Mutating a nanobody against ribosomal protein bS20

The target is small ribosomal subunit protein bS20 from the Terrabacteria group: MPQRAHMEKHLRQTRKRTLRNRTRRRDMKEAVRAVVEAAQAGNADAVKGALPQAQQAIDKAARHGIIHPNTAGRRKSRLVARVRRMLEQE

The starting nanobody, numbered sequentially like the target, is: QVQLVESGGGLVQAGGSLRLSCAASGFSVSERGMHWYRQAPGKEREWVAAISGRSGRTHYADSVKGRFTISRDNAKNTVYLQMNSLKPEDTAVYYCNVVEVGPTGILDFYWGQGTQVTVSS

A model of the two together, with the target as the first chain:
């Protein structure tokens, strides 16, 4: 009885975590897309609002183990560099 | 030191035209994206148009597409906004702006003093 109950709880918690991780990955991708679309339109004010949200989503993905912390840092730096090119230089 | 000075605003009848100018100093308009914003009384400032630094590509808010044209004269270090088919809802103070993007993603906006555009019906 106790051993079976521990296995069933573990499986339920693993499934729940997997679904949350999928949602967080999608939220990160959507937030990044919103920044890129605003920058492509030349809308710097929209970028000012969207960029912190994308950075926050990337950090949240790292906090929950969806991406490595080093990957999160690299993604944020590359996103900022891309935005800078689109708004300042291109 | 970055400075932006807008001019060319005024009173115009609906359907009319105006050309706004933004004289820049402290940087080259050919090397930085330049923007026009407007703020109507009681409203938040809204983005209107942009011109890219090196490529000179132009972008417009949906509310002004086909009516407004952003351009620049690199020799005069000046950006223009040609406003045609003006409507009463275009009434606002118009600001030109340059944006800097810091290494951590903080955007700094530099503004001129603005020029008033009033469109009567």
């Amino acid at each position: 009885m106790p051993q079976r109950a521990h296995m069933e709880k573990h499986l339920r918690q693993t499934r729940k975590r997997t679904l949350r991780n999928r949602t967080r990955r999608r939220d990160m991708k959507e937030a990044v897309r919103a920044v890129v679309e605003a920058a492509q339109a030349g809308n710097a004010d929209a970028v000012k609002g969207a960029l912190p949200q994308a950075q926050q989503a990337i950090d949240k993905a790292a906090r929950h183990g969806i991406i490595h912390p080093n990957t999160a840092g690299r993604r944020k730096s590359r996103l900022v560099a891309r935005v800078r090119r689109m708004l300042e230089q291109e | 030191q970055v400075q932006l000075v807008e001019s060319g605003g005024g009173l115009v009848q609906a359907g009319g035209s105006l050309r706004l100018s933004c004289a820049a100093s402290g940087f080259s308009v050919s090397e930085r994206g330049m923007h026009w914003y407007r703020q109507a009384p009681g409203k938040e400032r809204e983005w209107v148009a942009a011109i890219s630094g090196r490529s000179g590509r132009t972008h417009y808010a949906d509310s002004v597409k086909g009516r407004f044209t952003i351009s620049r004269d690199n020799a005069k270090n000046t950006v223009y906004l040609q406003m045609n088919s003006l409507k009463p809802e275009d009434t606002a103070v118009y600001y030109c702006n340059v944006v800097e993007v810091g290494p951590t993603g903080i955007l700094d906006f530099y503004w001129g003093q603005g020029t008033q555009v009033t469109v009567s019906s």

All structures and binding outcomes here are computed predictions, and none has been measured in an experiment.

Step 1. What does E31T/E100R/V101I do to the starting nanobody?

Prediction: Predicted affinity is lower. Binder positions 31 and 100 only graze the target before and after. Val101 rests against target Val83, Arg84 and Glu88, whereas Ile101 rests against Val83 and Leu87 and adds a backbone hydrogen bond to Arg84. The extra bulk may fit this helix less well.

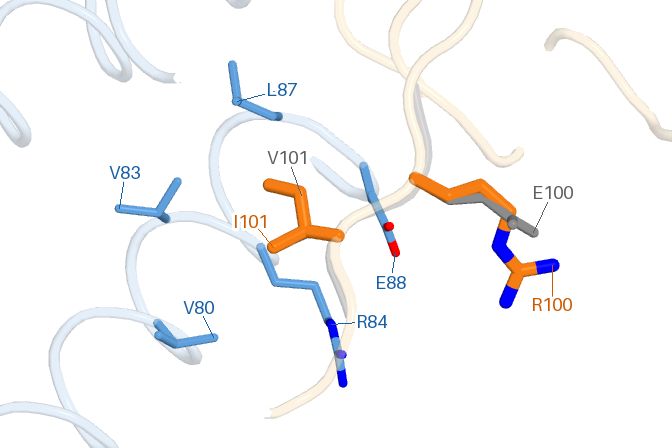
V101I and E100R, with old side chains gray, new ones orange, and target residues including Val83, Arg84, Leu87 and Glu88 blue. Dashes in these pictures mark polar contacts in a single prediction; some don't hold up in repeat predictions, and the text doesn't count them.

Step 2. How does R32Q/S55G/T104D compare with the start?

Prediction: Predicted affinity is much lower. Binder Arg32 and Ser55 originally skim the target, and Thr104 makes a backbone hydrogen bond to target Gln55. The mutant cannot be placed reliably, so contacts cannot identify the cause.

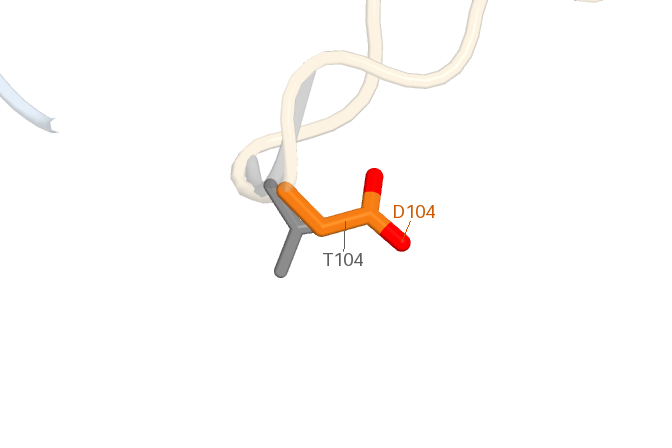
T104D, with no target residue near enough to show.

Step 3. What follows from G33K/E100R?

Prediction: Predicted affinity is higher, and this becomes the current lead. In CDR1, Lys33 keeps glycine's backbone hydrogen bond with target Glu88, adds bonds to the backbones of Met86 and Glu90, and lies along Leu87 to Glu90. A long, positive side chain plausibly suits this acidic helix end. Binder position 100 still only brushes Glu88, though its new charge may contribute.

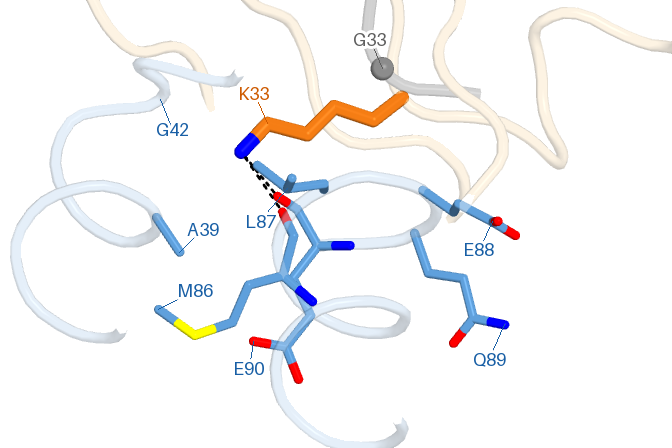
G33K beside target Met86 through Glu90.

Step 4. How does the current lead respond to T104V/G105Y?

Prediction: Its predicted affinity becomes much lower, with no dependable binding pose. In CDR3, Thr104 bonds to target Gln55, and Gly105 sits near Leu51, Gln55 and Val80. Tyrosine may crowd that surface or disturb a turn that needs glycine.

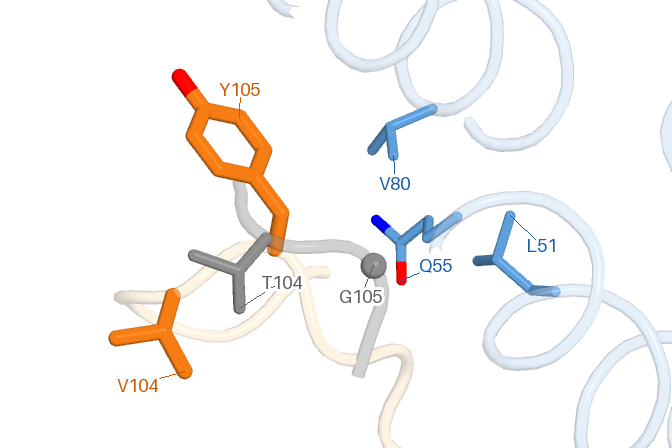
G105Y and T104V near target Leu51, Gln55 and Val80.

Step 5. What is the effect of S52R/F109Q?

Prediction: The pair gives lower predicted affinity. Binder Arg52 keeps serine's contacts with target Glu90, and binder Val99 gains contact with Leu87. However, Gln109 trades the binder's aromatic packing against target Ala44, Asp45 and Lys48 for a hydrogen bond to Asp45, probably a poor exchange.

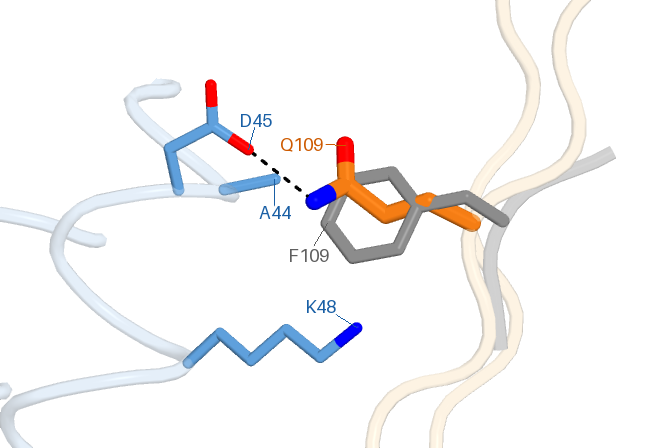
F109Q beside target Ala44, Asp45 and Lys48.

Step 6. How does R32Q/R100E/T104D fare?

Prediction: Predicted affinity is lower, although the contacts do not show why. Binder positions 32 and 100 still graze target Glu88, and position 104 keeps its backbone bond to Gln55. Losing positive charge near Glu88 is one possible cause.

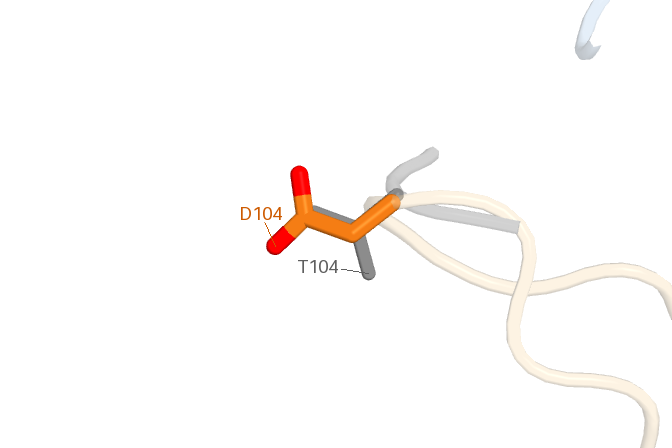
T104D, with no target residue within drawing range.

Step 7. What happens with K33H/S52K/V101F?

Prediction: Predicted affinity is much lower, and no trustworthy complex emerges. The mutations replace two well-connected binder residues: Lys33 at the target's tail, and Val101, which in the current lead nestles against target Val83, Arg84, Leu87 and Glu88. Either loss could matter, as could Lys52.

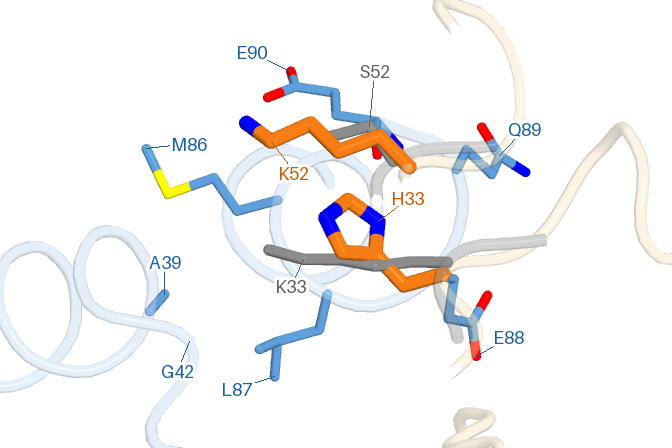
K33H and S52K near target Met86 through Glu90.

Step 8. Where does K33G/R100E/T104D leave the design?

Prediction: It has lower predicted affinity. Binder Gly33 retains the backbone bond with target Glu88 but loses lysine's other contacts, and binder Val101 leaves Leu87. A backbone bond between binder Arg54 and target Gln89 returns, apparently without compensating.

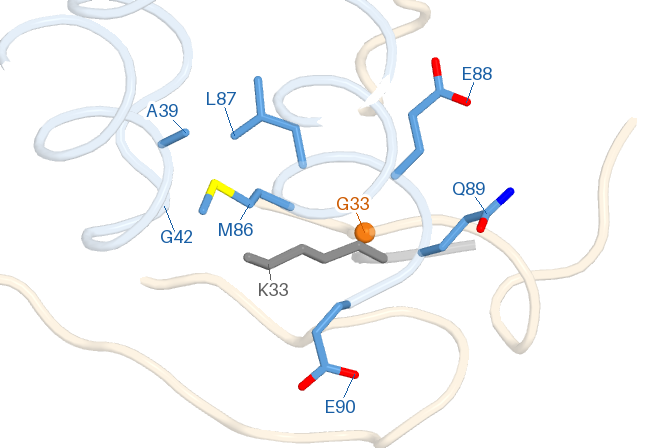
K33G beside target Met86 through Glu90.

Step 9. What does V101F/P103D/F109L change?

Prediction: Predicted affinity is much lower. Binder Phe101 reaches target Val80 but gives up Leu87 and the backbone bond to Arg84. Asp103 loses proline's light contacts, and binder Thr104 loses its bond to Gln55, while Leu109 keeps phenylalanine's partners. The large ring at 101 may displace CDR3.

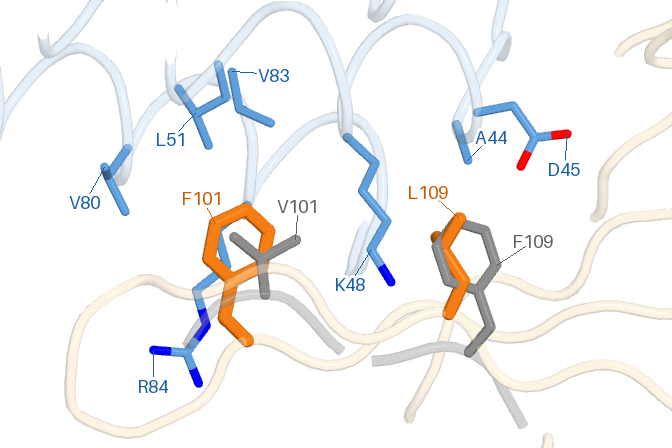
V101F and F109L with target Ala44, Asp45, Lys48, Val80, Val83 and Arg84.

Step 10. How does G53S/V99Y/F109Q compare with the current lead?

Prediction: Much lower affinity is predicted, and the binding pose is uncertain. Beforehand, binder Gly53 bonds backbone to backbone with target Gln89, Val99 skims Ala44 and Glu88, and Phe109 covers Ala44, Asp45 and Lys48. Losing that cover may hurt, but the effects cannot be separated.

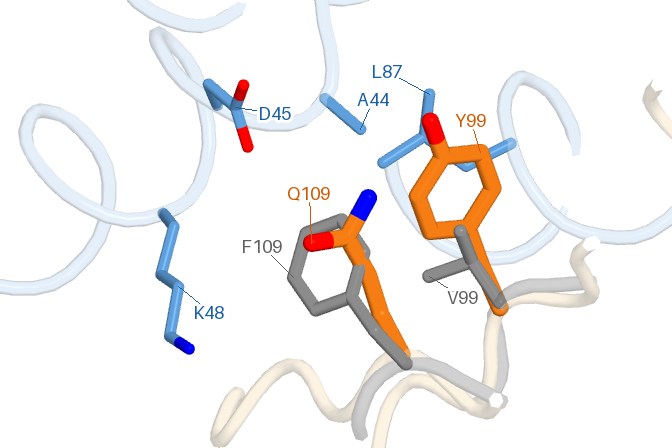
F109Q and V99Y near target Ala44, Asp45, Lys48 and Leu87.

Step 11. What comes of K33N/V99I/V101I?

Prediction: Predicted affinity is much lower. The binder's shorter, neutral Asn33 bonds to the backbone of target Leu87 in place of Met86 and Glu90, and Ile101 loses packing against Glu88. These losses may outweigh the closer contact of binder Ile99 with Ala44 and Arg32 with Glu88.

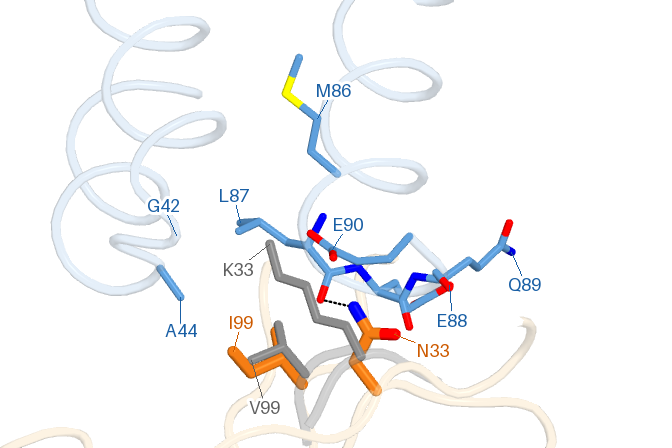
K33N and V99I with target Ala44 and Met86 through Glu90.

Step 12. What does S52A/G105V do?

Prediction: The result is much lower predicted affinity, without a reliable pose. Alanine removes the binder's hydroxyl near target Glu90, and valine adds bulk where Gly105 approaches target Leu51, Gln55 and Val80. As in step 4, glycine may be needed.

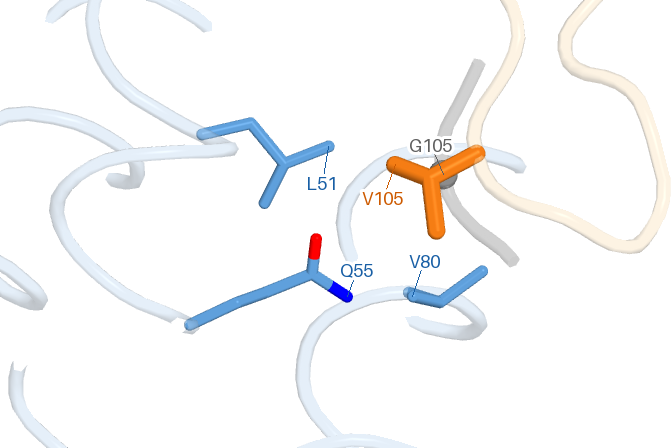
G105V near target Leu51, Gln55 and Val80.

Step 13. How does P103L/F109H turn out?

Prediction: Predicted affinity is much lower. Binder Leu103 keeps only a light touch on target Val80, losing proline's on Arg84. His109 holds target Ala44 and Asp45 but loses Lys48, suggesting that a smaller, more polar ring covers this patch poorly.

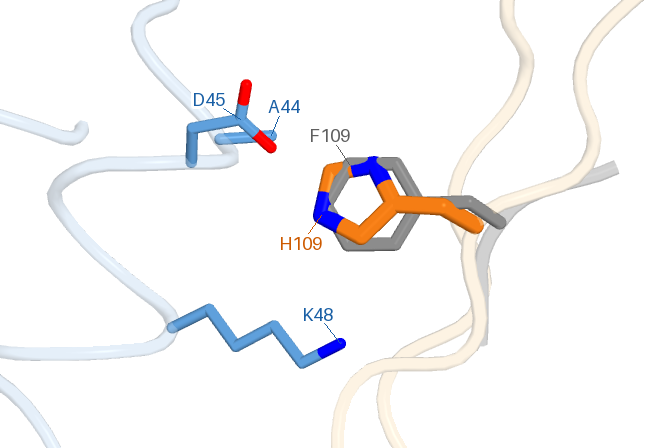
F109H beside target Ala44, Asp45 and Lys48.

Step 14. What follows from R57S/V101R?

Prediction: Predicted affinity is much lower, and the nanobody finds no convincing position. Binder Arg57 only skims target Glu90, so V101R is the likelier cause: it puts a long, positive side chain at a largely hydrophobic site beside target Arg84.

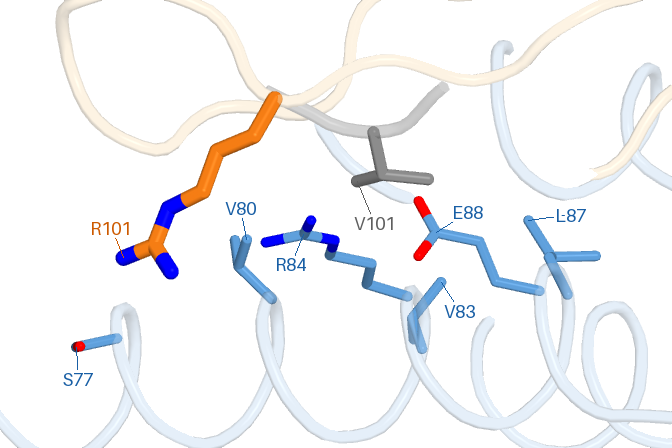
V101R among target Val80, Val83, Arg84, Leu87 and Glu88.

Step 15. What is the effect of V101L/G105A?

Prediction: This pair has much lower predicted affinity and no dependable pose. Each mutation adds just one carbon, suggesting little tolerance where binder Val101 meets the target's last helix, where Gly105 approaches Leu51 and Gln55, or both.

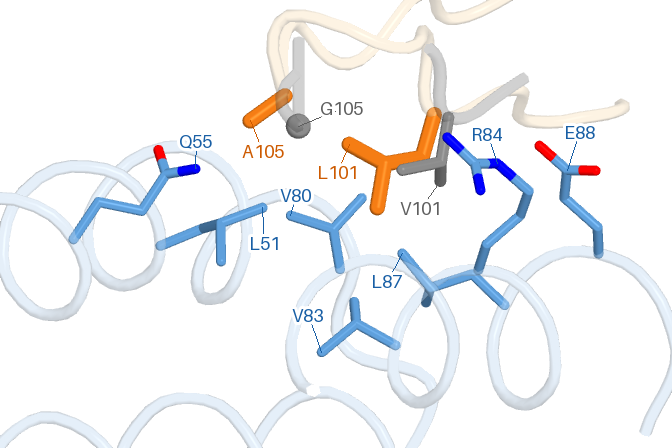
V101L and G105A with target Leu51, Gln55, Val80, Val83, Arg84 and Leu87.

Step 16. How does R32Q/P103E/D108N fare?

Prediction: Predicted affinity is higher, making this the current lead. Binder Gln32 hydrogen-bonds to target Glu88, which arginine only grazed. Position 103 still skims target Val80 and Arg84, and 108 still has no lasting contact. Binder Leu107 gains packing against Leu87, while Lys33 loses its Met86 bond. The new contacts may explain the gain, although R32Q makes no such bond in step 6.

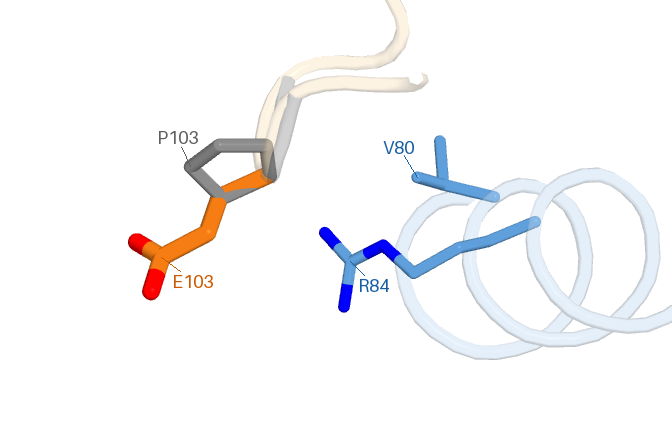
P103E near target Val80 and Arg84.

Step 17. What happens with M34I/S52T/G102E?

Prediction: Higher affinity is predicted, and all three mutations join the current lead. Binder Thr52 sits against target Glu90, which serine by now only brushes, perhaps thanks to the added methyl group. Position 34 stays off the interface, and Glu102 exchanges glycine's backbone bond to target Arg84 for a faint contact with Val80. Contacts explain this gain only partly.

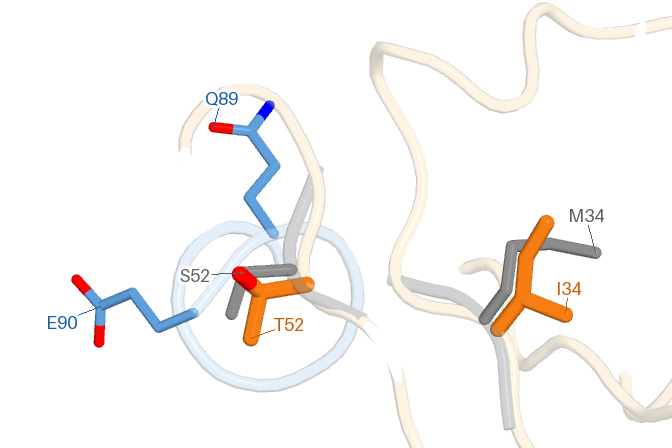
S52T and M34I with target Gln89 and Glu90.

Step 18. What does R100E/V101L change?

Prediction: Predicted affinity is much lower. Binder Arg100 now lies against target Glu88, and Glu100 loses that contact, plausibly through repulsion. Leu101 shifts toward target Leu51, Val80 and Val83, losing Leu87 and the backbone bond to Glu88. Binder Leu107 also leaves Leu87. A new salt bridge from binder Glu103 to target Arg84 apparently cannot compensate.

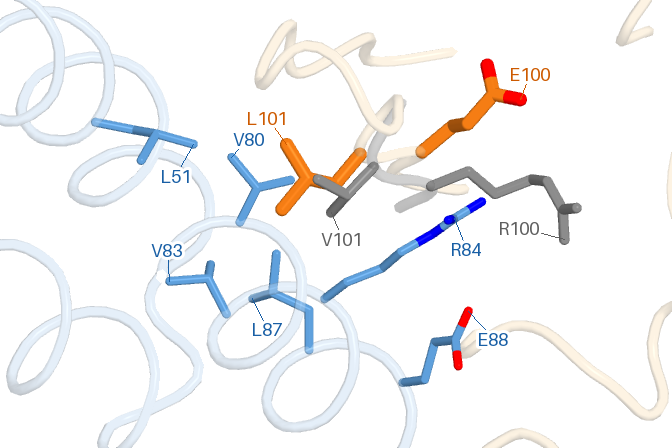
V101L and R100E with target Leu51, Val80, Val83, Arg84, Leu87 and Glu88.

The best design comes from step 17, carries R32Q/G33K/M34I/S52T/E100R/G102E/P103E/D108N, and has much higher predicted affinity than the start, with a confidently modelled interface: QVQLVESGGGLVQAGGSLRLSCAASGFSVSEQKIHWYRQAPGKEREWVAAITGRSGRTHYADSVKGRFTISRDNAKNTVYLQMNSLKPEDTAVYYCNVVRVEETGILNFYWGQGTQVTVSS

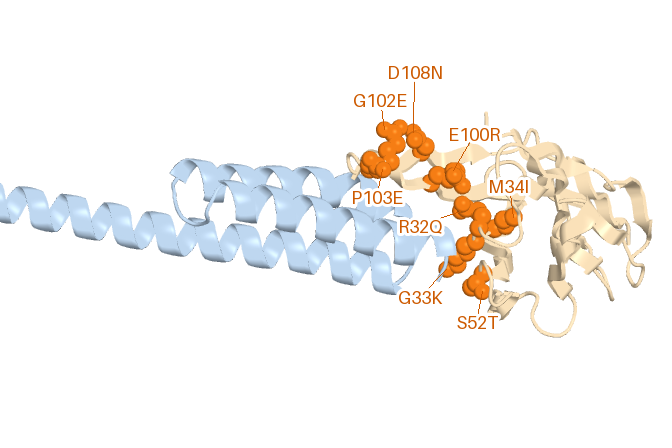
The final complex, with the target pale blue, the binder pale orange and side chains that differ from the start as orange spheres.

The predictions favor a binder that holds the target's acidic end, Glu88 to Glu90, with positive Lys33 and Arg100, polar Gln32 and Thr52, and backbone hydrogen bonds from positions 33, 53 and 101. Against the helices, they favor hydrophobic binder residues: compact Val101 on target Arg84 and Leu87, Leu107 on Ala44, Val47, Lys48 and Leu87, and aromatic Phe109 on Ala44, Asp45 and Lys48. Binder Val99 against Ala44 and Thr104 bonded to Gln55 complete the interface.

The predictions disfavor larger residues at binder positions 101 and 105, shorter ones at 33, glutamate at 100 and replacement of Phe109. Because every step combines mutations, each of these preferences remains an inference.